The target is acylphosphatase from Methylocella silvestris.

Target sequence: MAEKEAVEATVTGNDQQVGFRAMVMKQAIAYNLAGSARNDANEIVHFTLQGDKHRIDSALATLQEGTKRSSDIKIATTSAAIDPGLNAFTIVDWTSSSRNITNTYNLVFELRADDTAISPTDAKAAWHQILEKTLNADDLKKLQPND

Starting binder: SERRRRLEFLERFFEILEERLGDKTIIFVLVFDLIRTIKRARGLPPFTEEEYEELRRKLFGESVEEQREYLRRFFRDNPEMAEAVVRFLRDILQ

Predicted starting complex, target first:
Amino acid sequence: MAEKEAVEATVTGNDQQVGFRAMVMKQAIAYNLAGSARNDANEIVHFTLQGDKHRIDSALATLQEGTKRSSDIKIATTSAAIDPGLNAFTIVDWTSSSRNITNTYNLVFELRADDTAISPTDAKAAWHQILEKTLNADDLKKLQPND
Amino acid sequence: SERRRRLEFLERFFEILEERLGDKTIIFVLVFDLIRTIKRARGLPPFTEEEYEELRRKLFGESVEEQREYLRRFFRDNPEMAEAVVRFLRDILQ
């Protein structure tokens, strides 16, 4: 098994909180990194990345390159402890782009596990939870078949 | 046709997800992860390294519109996977 590393980061600036967690998530999925991203008070975003050192470095370089278009955004990183049981990347407390915040929930993306099987029942349960928190009754009506 | 109805269902599903999640690139990631989940549940071959490299290119090198067109083409060209995804979603949404 390759040796894992972890970093913790704080992002400050004036206009990235809405989309920055998604930017971190895209890097994590592309590079198969575990971790989390959350919005915090005072327009701060906290994130962690855990996995292969070179992939973490590549992800951070990409995130820093993306911030060059806004001089107010800064990313500060420090070393972090490994969580050996962590096998997913989580966007904490995702709220839809609507102004209705009654459904705040975590979006969890499991790492690309090496061919680990999952039972069909567990697979459906996991996705049911995601879809139940994402879709409302009107949405479900639109997805039902018509004659 | 049944194939056309499945593609129309998937298109409606993606449009609804876009509205609720607000970030169109998350849709691409979610759909990719859904396909991966189905592969793991059915014992199908996992995505190859070339397919993961293509995912990286789509996430970092192409527009949201190009990513969405990739998904349309993927399901058109892979009708058995389109069927699997639709059945999986319908089982969950009942």

The structures here are computed, and each binding outcome is a prediction drawn from them rather than a measurement.

The first trial is L89G, in the binder's fifth helix, where the leucine only grazes target L131. Predicted binding falls sharply against the starting design, which remains the incumbent. Glycine makes no lasting contact, and nearby binder D91 loses its salt bridge to target K124 while binder L93 leaves target L131. Glycine is a poor helix former, so the swap probably loosens the helix that presents those neighbors.

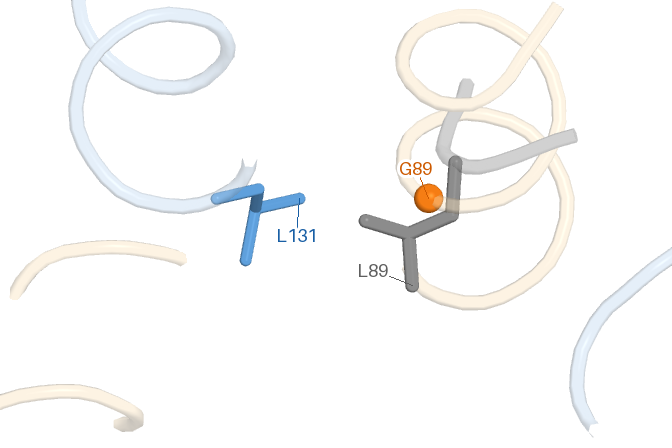
L89G beside target L131, with the old side chain in gray, the new one in orange and target residues in blue. Each close-up shows one of several predicted models, with close polar atoms joined by dashes; the description keeps to bonds found in a majority of the models.

In the same helix, L93F replaces a leucine lying against target L131 and L140. The model estimates that this diminishes binding. Phenylalanine keeps both partners, though binder T25 loses a distant hydrogen bond to target K26. The rigid ring may fit less comfortably, but the local contacts do not explain the loss.

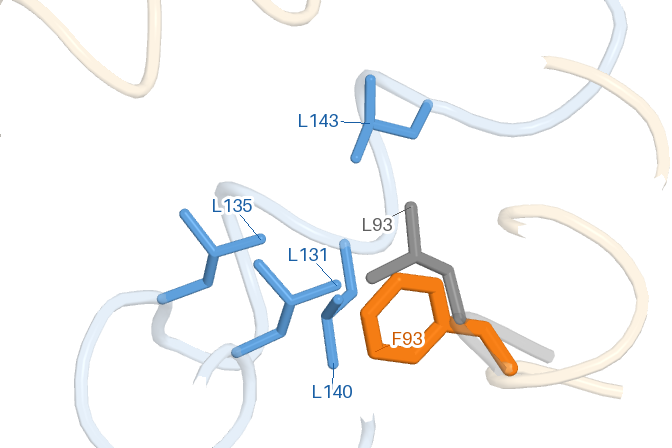
L93F with target L131, L135, L140 and L143.

F13D changes a first-helix phenylalanine that rests on target L131 and L143. The predicted outcome is a steep decline. The binder no longer settles into a reliable pose, presumably because a short, charged side chain neither covers these leucines nor tolerates burial against them.

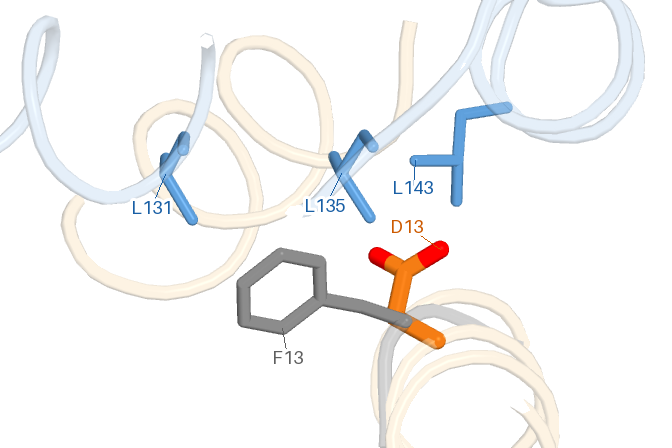
F13D laid onto the incumbent's pose, with target L131, L135 and L143.

F13K puts lysine against the same two target leucines. With the incumbent as the baseline, it greatly lowers predicted affinity. Again no trustworthy pose emerges. Since both signs of charge fare badly, the likely issue is charge itself in a greasy patch.

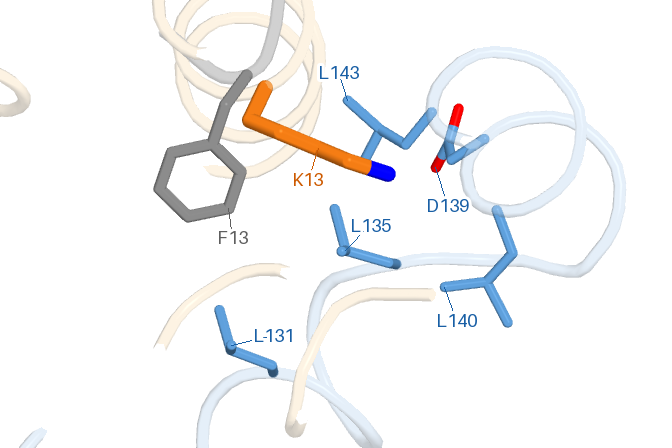
F13K laid onto the incumbent's pose, with target L131, L135, D139, L140 and L143.

L21M sits at the end of the binder's first helix, where leucine touches target T134. The variant is predicted to engage the target more tightly, and it becomes the incumbent. Methionine keeps T134 and adds W94 and L107 on the target's strands. Its longer, flexible chain seems to reach hydrophobic surface that branched leucine cannot. Elsewhere, binder E49 gains a salt bridge to target R55.

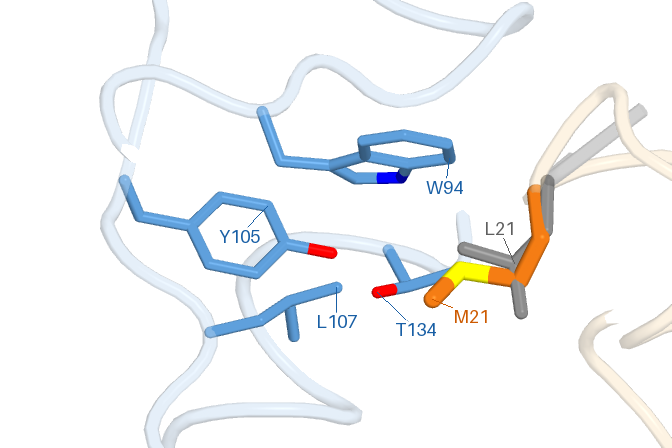
L21M with target W94, Y105, L107 and T134.

Next door, R20Q replaces an arginine that forms a salt bridge with target D139 and lies against target S98 and T134. With this swap, affinity is expected to drop a long way. Glutamine still touches D139 and hydrogen-bonds to the backbone of S98, but the salt bridge and the T134 contact are gone. A neutral hydrogen bond is apparently a poor substitute for the charge pair.

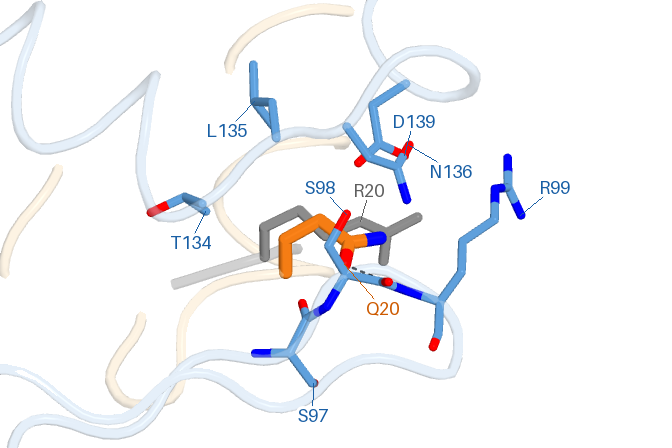
R20Q with target S97, S98, R99, T134 and D139.

L17R alters a first-helix leucine that only brushes target L131 and T134. Computed binding is far down on the incumbent. The complex has no dependable pose. Lightly as it touches the target, this leucine may help pack the binder itself, and arginine would bring charge to the edge of the leucine patch.

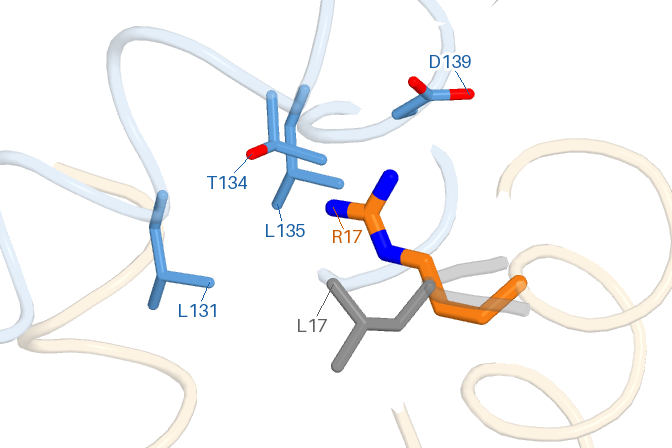
L17R laid onto the incumbent's pose, with target L131, T134, L135 and D139.

Back in the fifth helix, D91S replaces the aspartate that pairs with target K124. The model estimates a large loss of binding. Serine hardly reaches the lysine, and binder T37 loses its hydrogen bond and packing with target W127. A few hydrophobic contacts appear elsewhere, but they seem not to repay these losses.

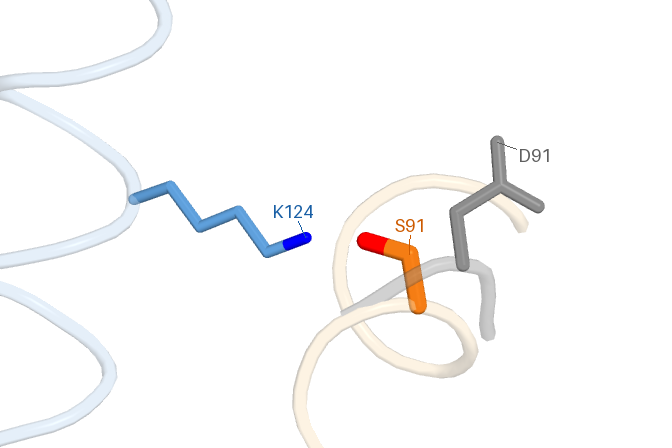
D91S with target K124, the old binder laid onto the new pose.

The next swap is F13L, at the ring that covers target L131 and L143. The predicted result is a decline. Leucine keeps L143 but trades L131 for target L135, and binder M21 slips off target T134. The loss is milder than with either charged residue, which suggests that this site needs hydrophobicity first and aromatic bulk second.

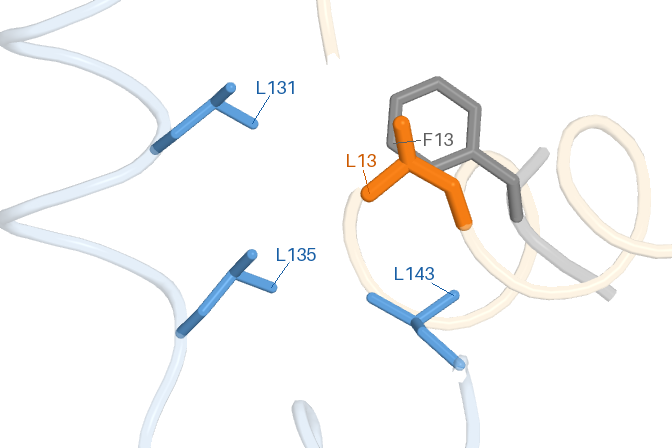
F13L with target L131, L135 and L143.

I92W enlarges a fifth-helix isoleucine nestled against target K124, W127 and H128. Relative to the incumbent, it lowers predicted affinity severely. Tryptophan keeps H128 and reaches target L131, E132, L135 and L140, but gives up K124 and W127. The indole probably cannot fit the isoleucine's niche, and the surface it finds instead does not compensate.

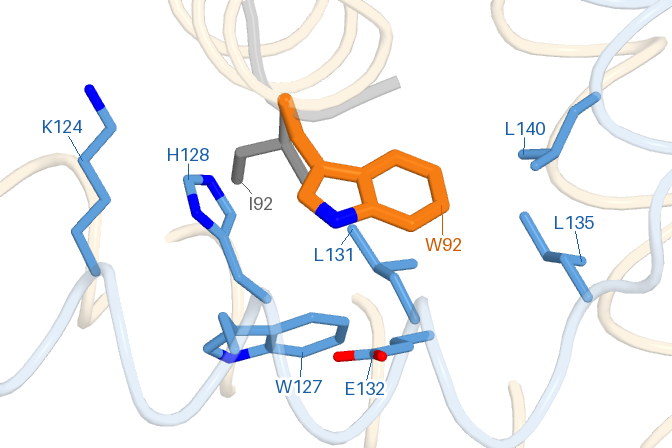
I92W with target K124, W127, H128, L131, E132, L135 and L140.

D91M puts methionine in place of the salt-bridge partner of target K124. This binder is predicted to hold the target far less tightly than the incumbent does. No convincing pose is found. Neither a small polar residue nor a long hydrophobic one stands in for aspartate, so its negative charge is probably what counts.

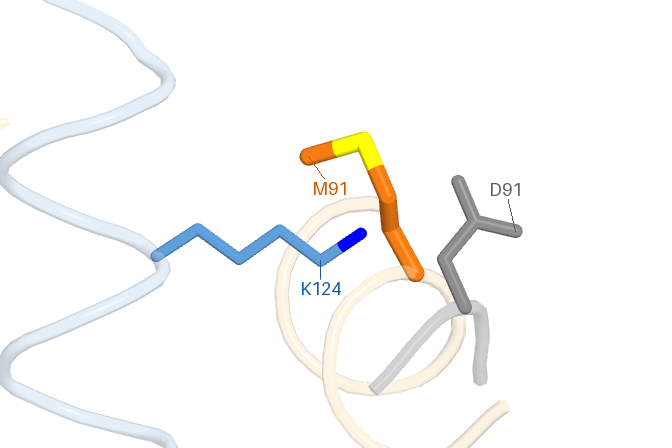
D91M laid onto the incumbent's pose, with target K124.

In the binder's third helix, Y52Q replaces a tyrosine that leans on target R112. Affinity is expected to decrease markedly. The pose shifts, glutamine ends up against target R69, and binder V29 and L30 lose target M25 and F109, respectively. The aromatic ring may help hold the binder in register.

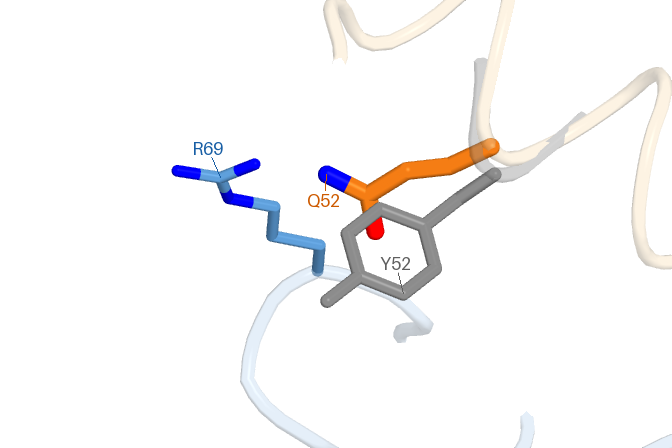
Y52Q with target R69, the old binder laid onto the new pose.

E19Q neutralizes a first-helix glutamate in only glancing contact with target S97. Predicted binding is down against the incumbent. Glutamine is just as peripheral, skimming target S96 and S98, and the contacts offer no explanation.

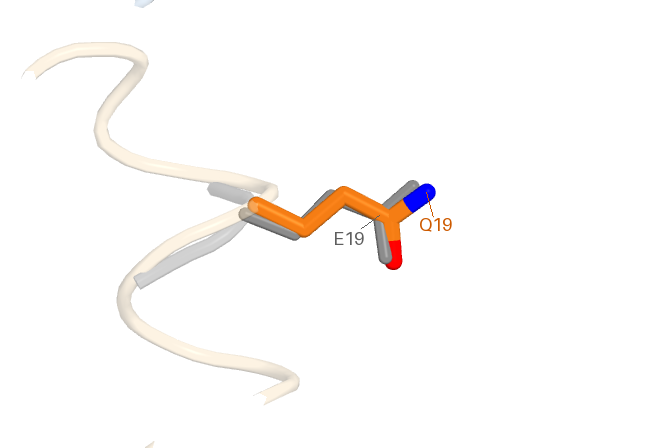
E19Q, with no target residue close enough to be drawn.

V29A trims a valine in the binder's second helix that meets target M25, K26 and I29. The model estimates that it boosts binding, and it joins L21M in the incumbent. Alanine keeps only M25, while binder F32 picks up target I29 and binder R40 gains a salt bridge to target D114. Alanine favors a helix more than valine does, and its small size may let the two proteins settle together better.

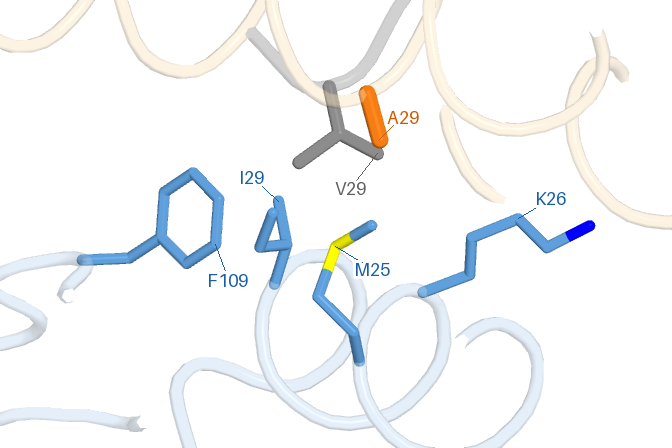
V29A with target M25, K26, I29 and F109.

I92L moves a methyl branch on the residue that contacts target K124, W127 and H128. The computed outcome is a large decline. Leucine retains all three and adds target L131, while far away binder R40 loses its links to target R112 and D114. The local contacts do not account for so large a drop, though the site may be sensitive to isoleucine's exact shape.

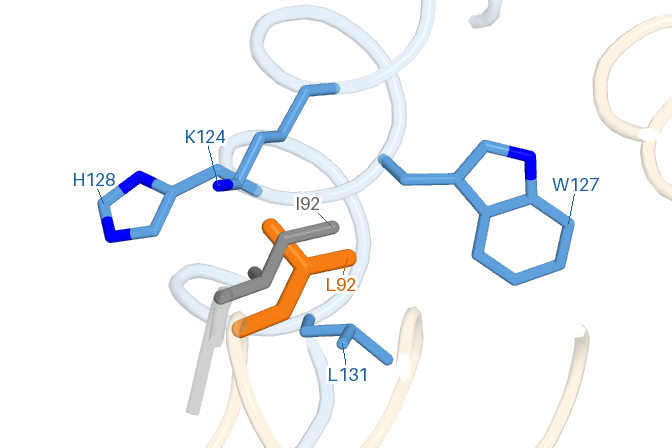
I92L with target K124, W127, H128 and L131.

R40L, in the second helix, replaces the arginine that pairs with target D114, hydrogen-bonds to the backbone of target R112 and touches target I118. Against the incumbent, it raises predicted affinity, and it is carried forward with L21M and V29A. Leucine lies along target D115, T116 and I118, and its backbone hydrogen-bonds to that of I118. Binder D33 also gains a salt bridge to target R112. Close packing on this loop is plausibly worth more than a flexible arginine's charge pair.

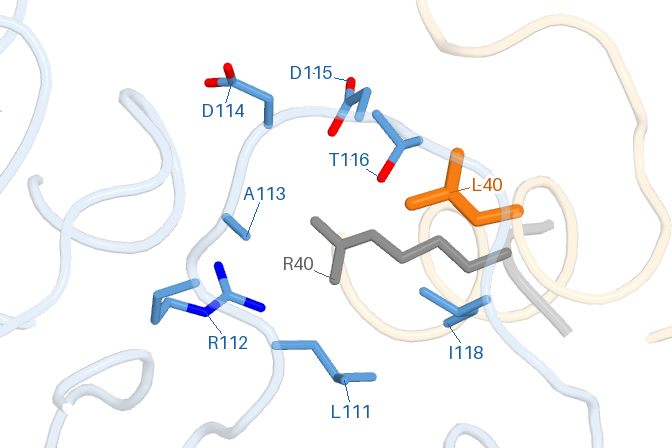
R40L with target R112, D114, D115, T116 and I118.

I92Q makes a polar residue of the isoleucine, which now touches target K124, W127, H128 and L131. The variant is predicted to bind much more weakly than the incumbent. Glutamine keeps only L131. With tryptophan and leucine also faring badly, the site seems to need both a nonpolar side chain and a particular shape.

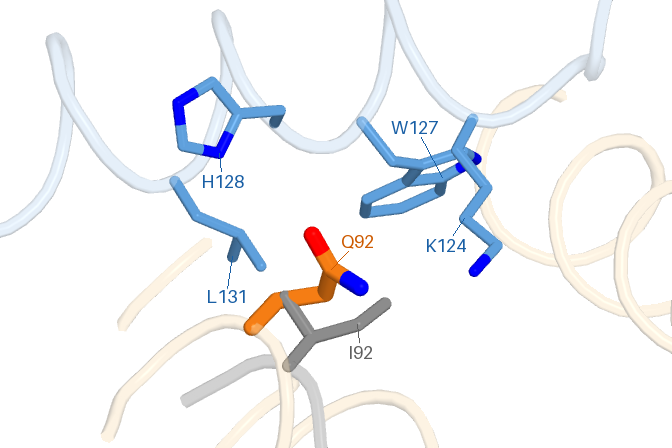
I92Q with target K124, W127, H128 and L131.

I26W enlarges a second-helix isoleucine set against target M25 and W94. Affinity is expected to decrease with this swap. Tryptophan keeps both and adds target A22 and I91, but binder M21 loses target L107 and a backbone hydrogen bond with W94, and binder D23 leaves W94. The big ring probably disturbs neighbors that were already well placed.

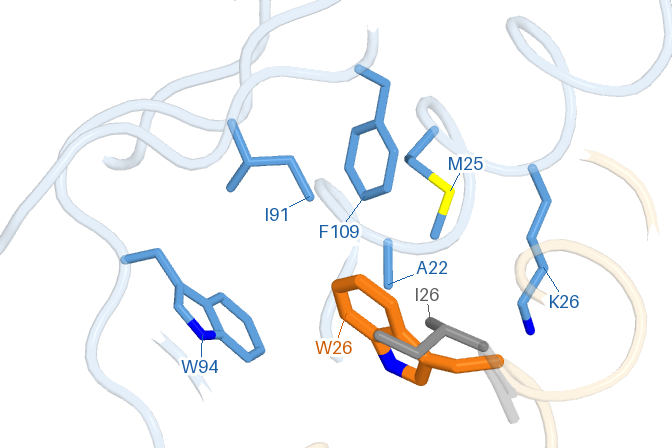
I26W with target A22, M25, I91 and W94.

The best design overall carries L21M, V29A and R40L. It is predicted to bind far better than the starting design, with a confidently modelled interface.

Final binder: SERRRRLEFLERFFEILEERMGDKTIIFALVFDLIRTIKLARGLPPFTEEEYEELRRKLFGESVEEQREYLRRFFRDNPEMAEAVVRFLRDILQ

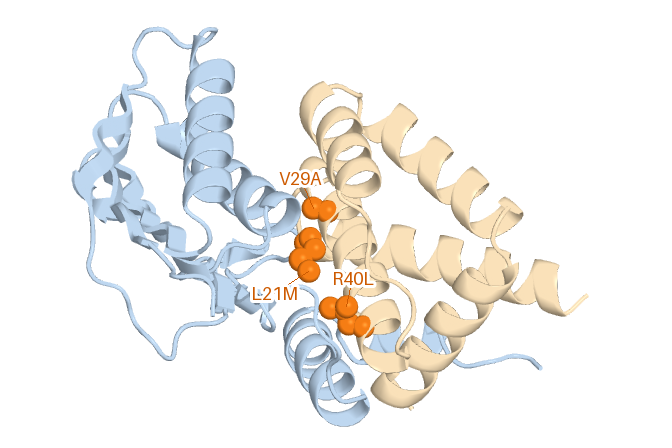
The final complex, with the target in pale blue, the binder in pale orange and the side chains that differ from the start as orange spheres.

The predictions favor a binder that covers the target's hydrophobic surface with closely fitted side chains. Target L131, L140 and L143 are best met by phenylalanine at binder position 13 and leucine at 93. Target W127 is surrounded by binder L30, D33, L34, T37, F88 and I92, and of these only 92 is varied, with isoleucine preferred to every alternative tried. Toward target W94, L107 and M25, the favored binder residues are a flexible methionine at 21, isoleucine at 26 and a small alanine at 29. Leucine at binder 40 suits the target loop around I118, and tyrosine at 52 appears to steady the pose.

Two charge pairs look worth keeping, binder R20 with target D139 and binder D91 with target K124. The predictions argue against charge at binder positions 13 and 17, glycine at 89, loss of the glutamate at 19, and larger rings at 26, 92 or 93. Residues that scarcely touch the target can still matter, and a side chain that touches more of it is not necessarily a better fit.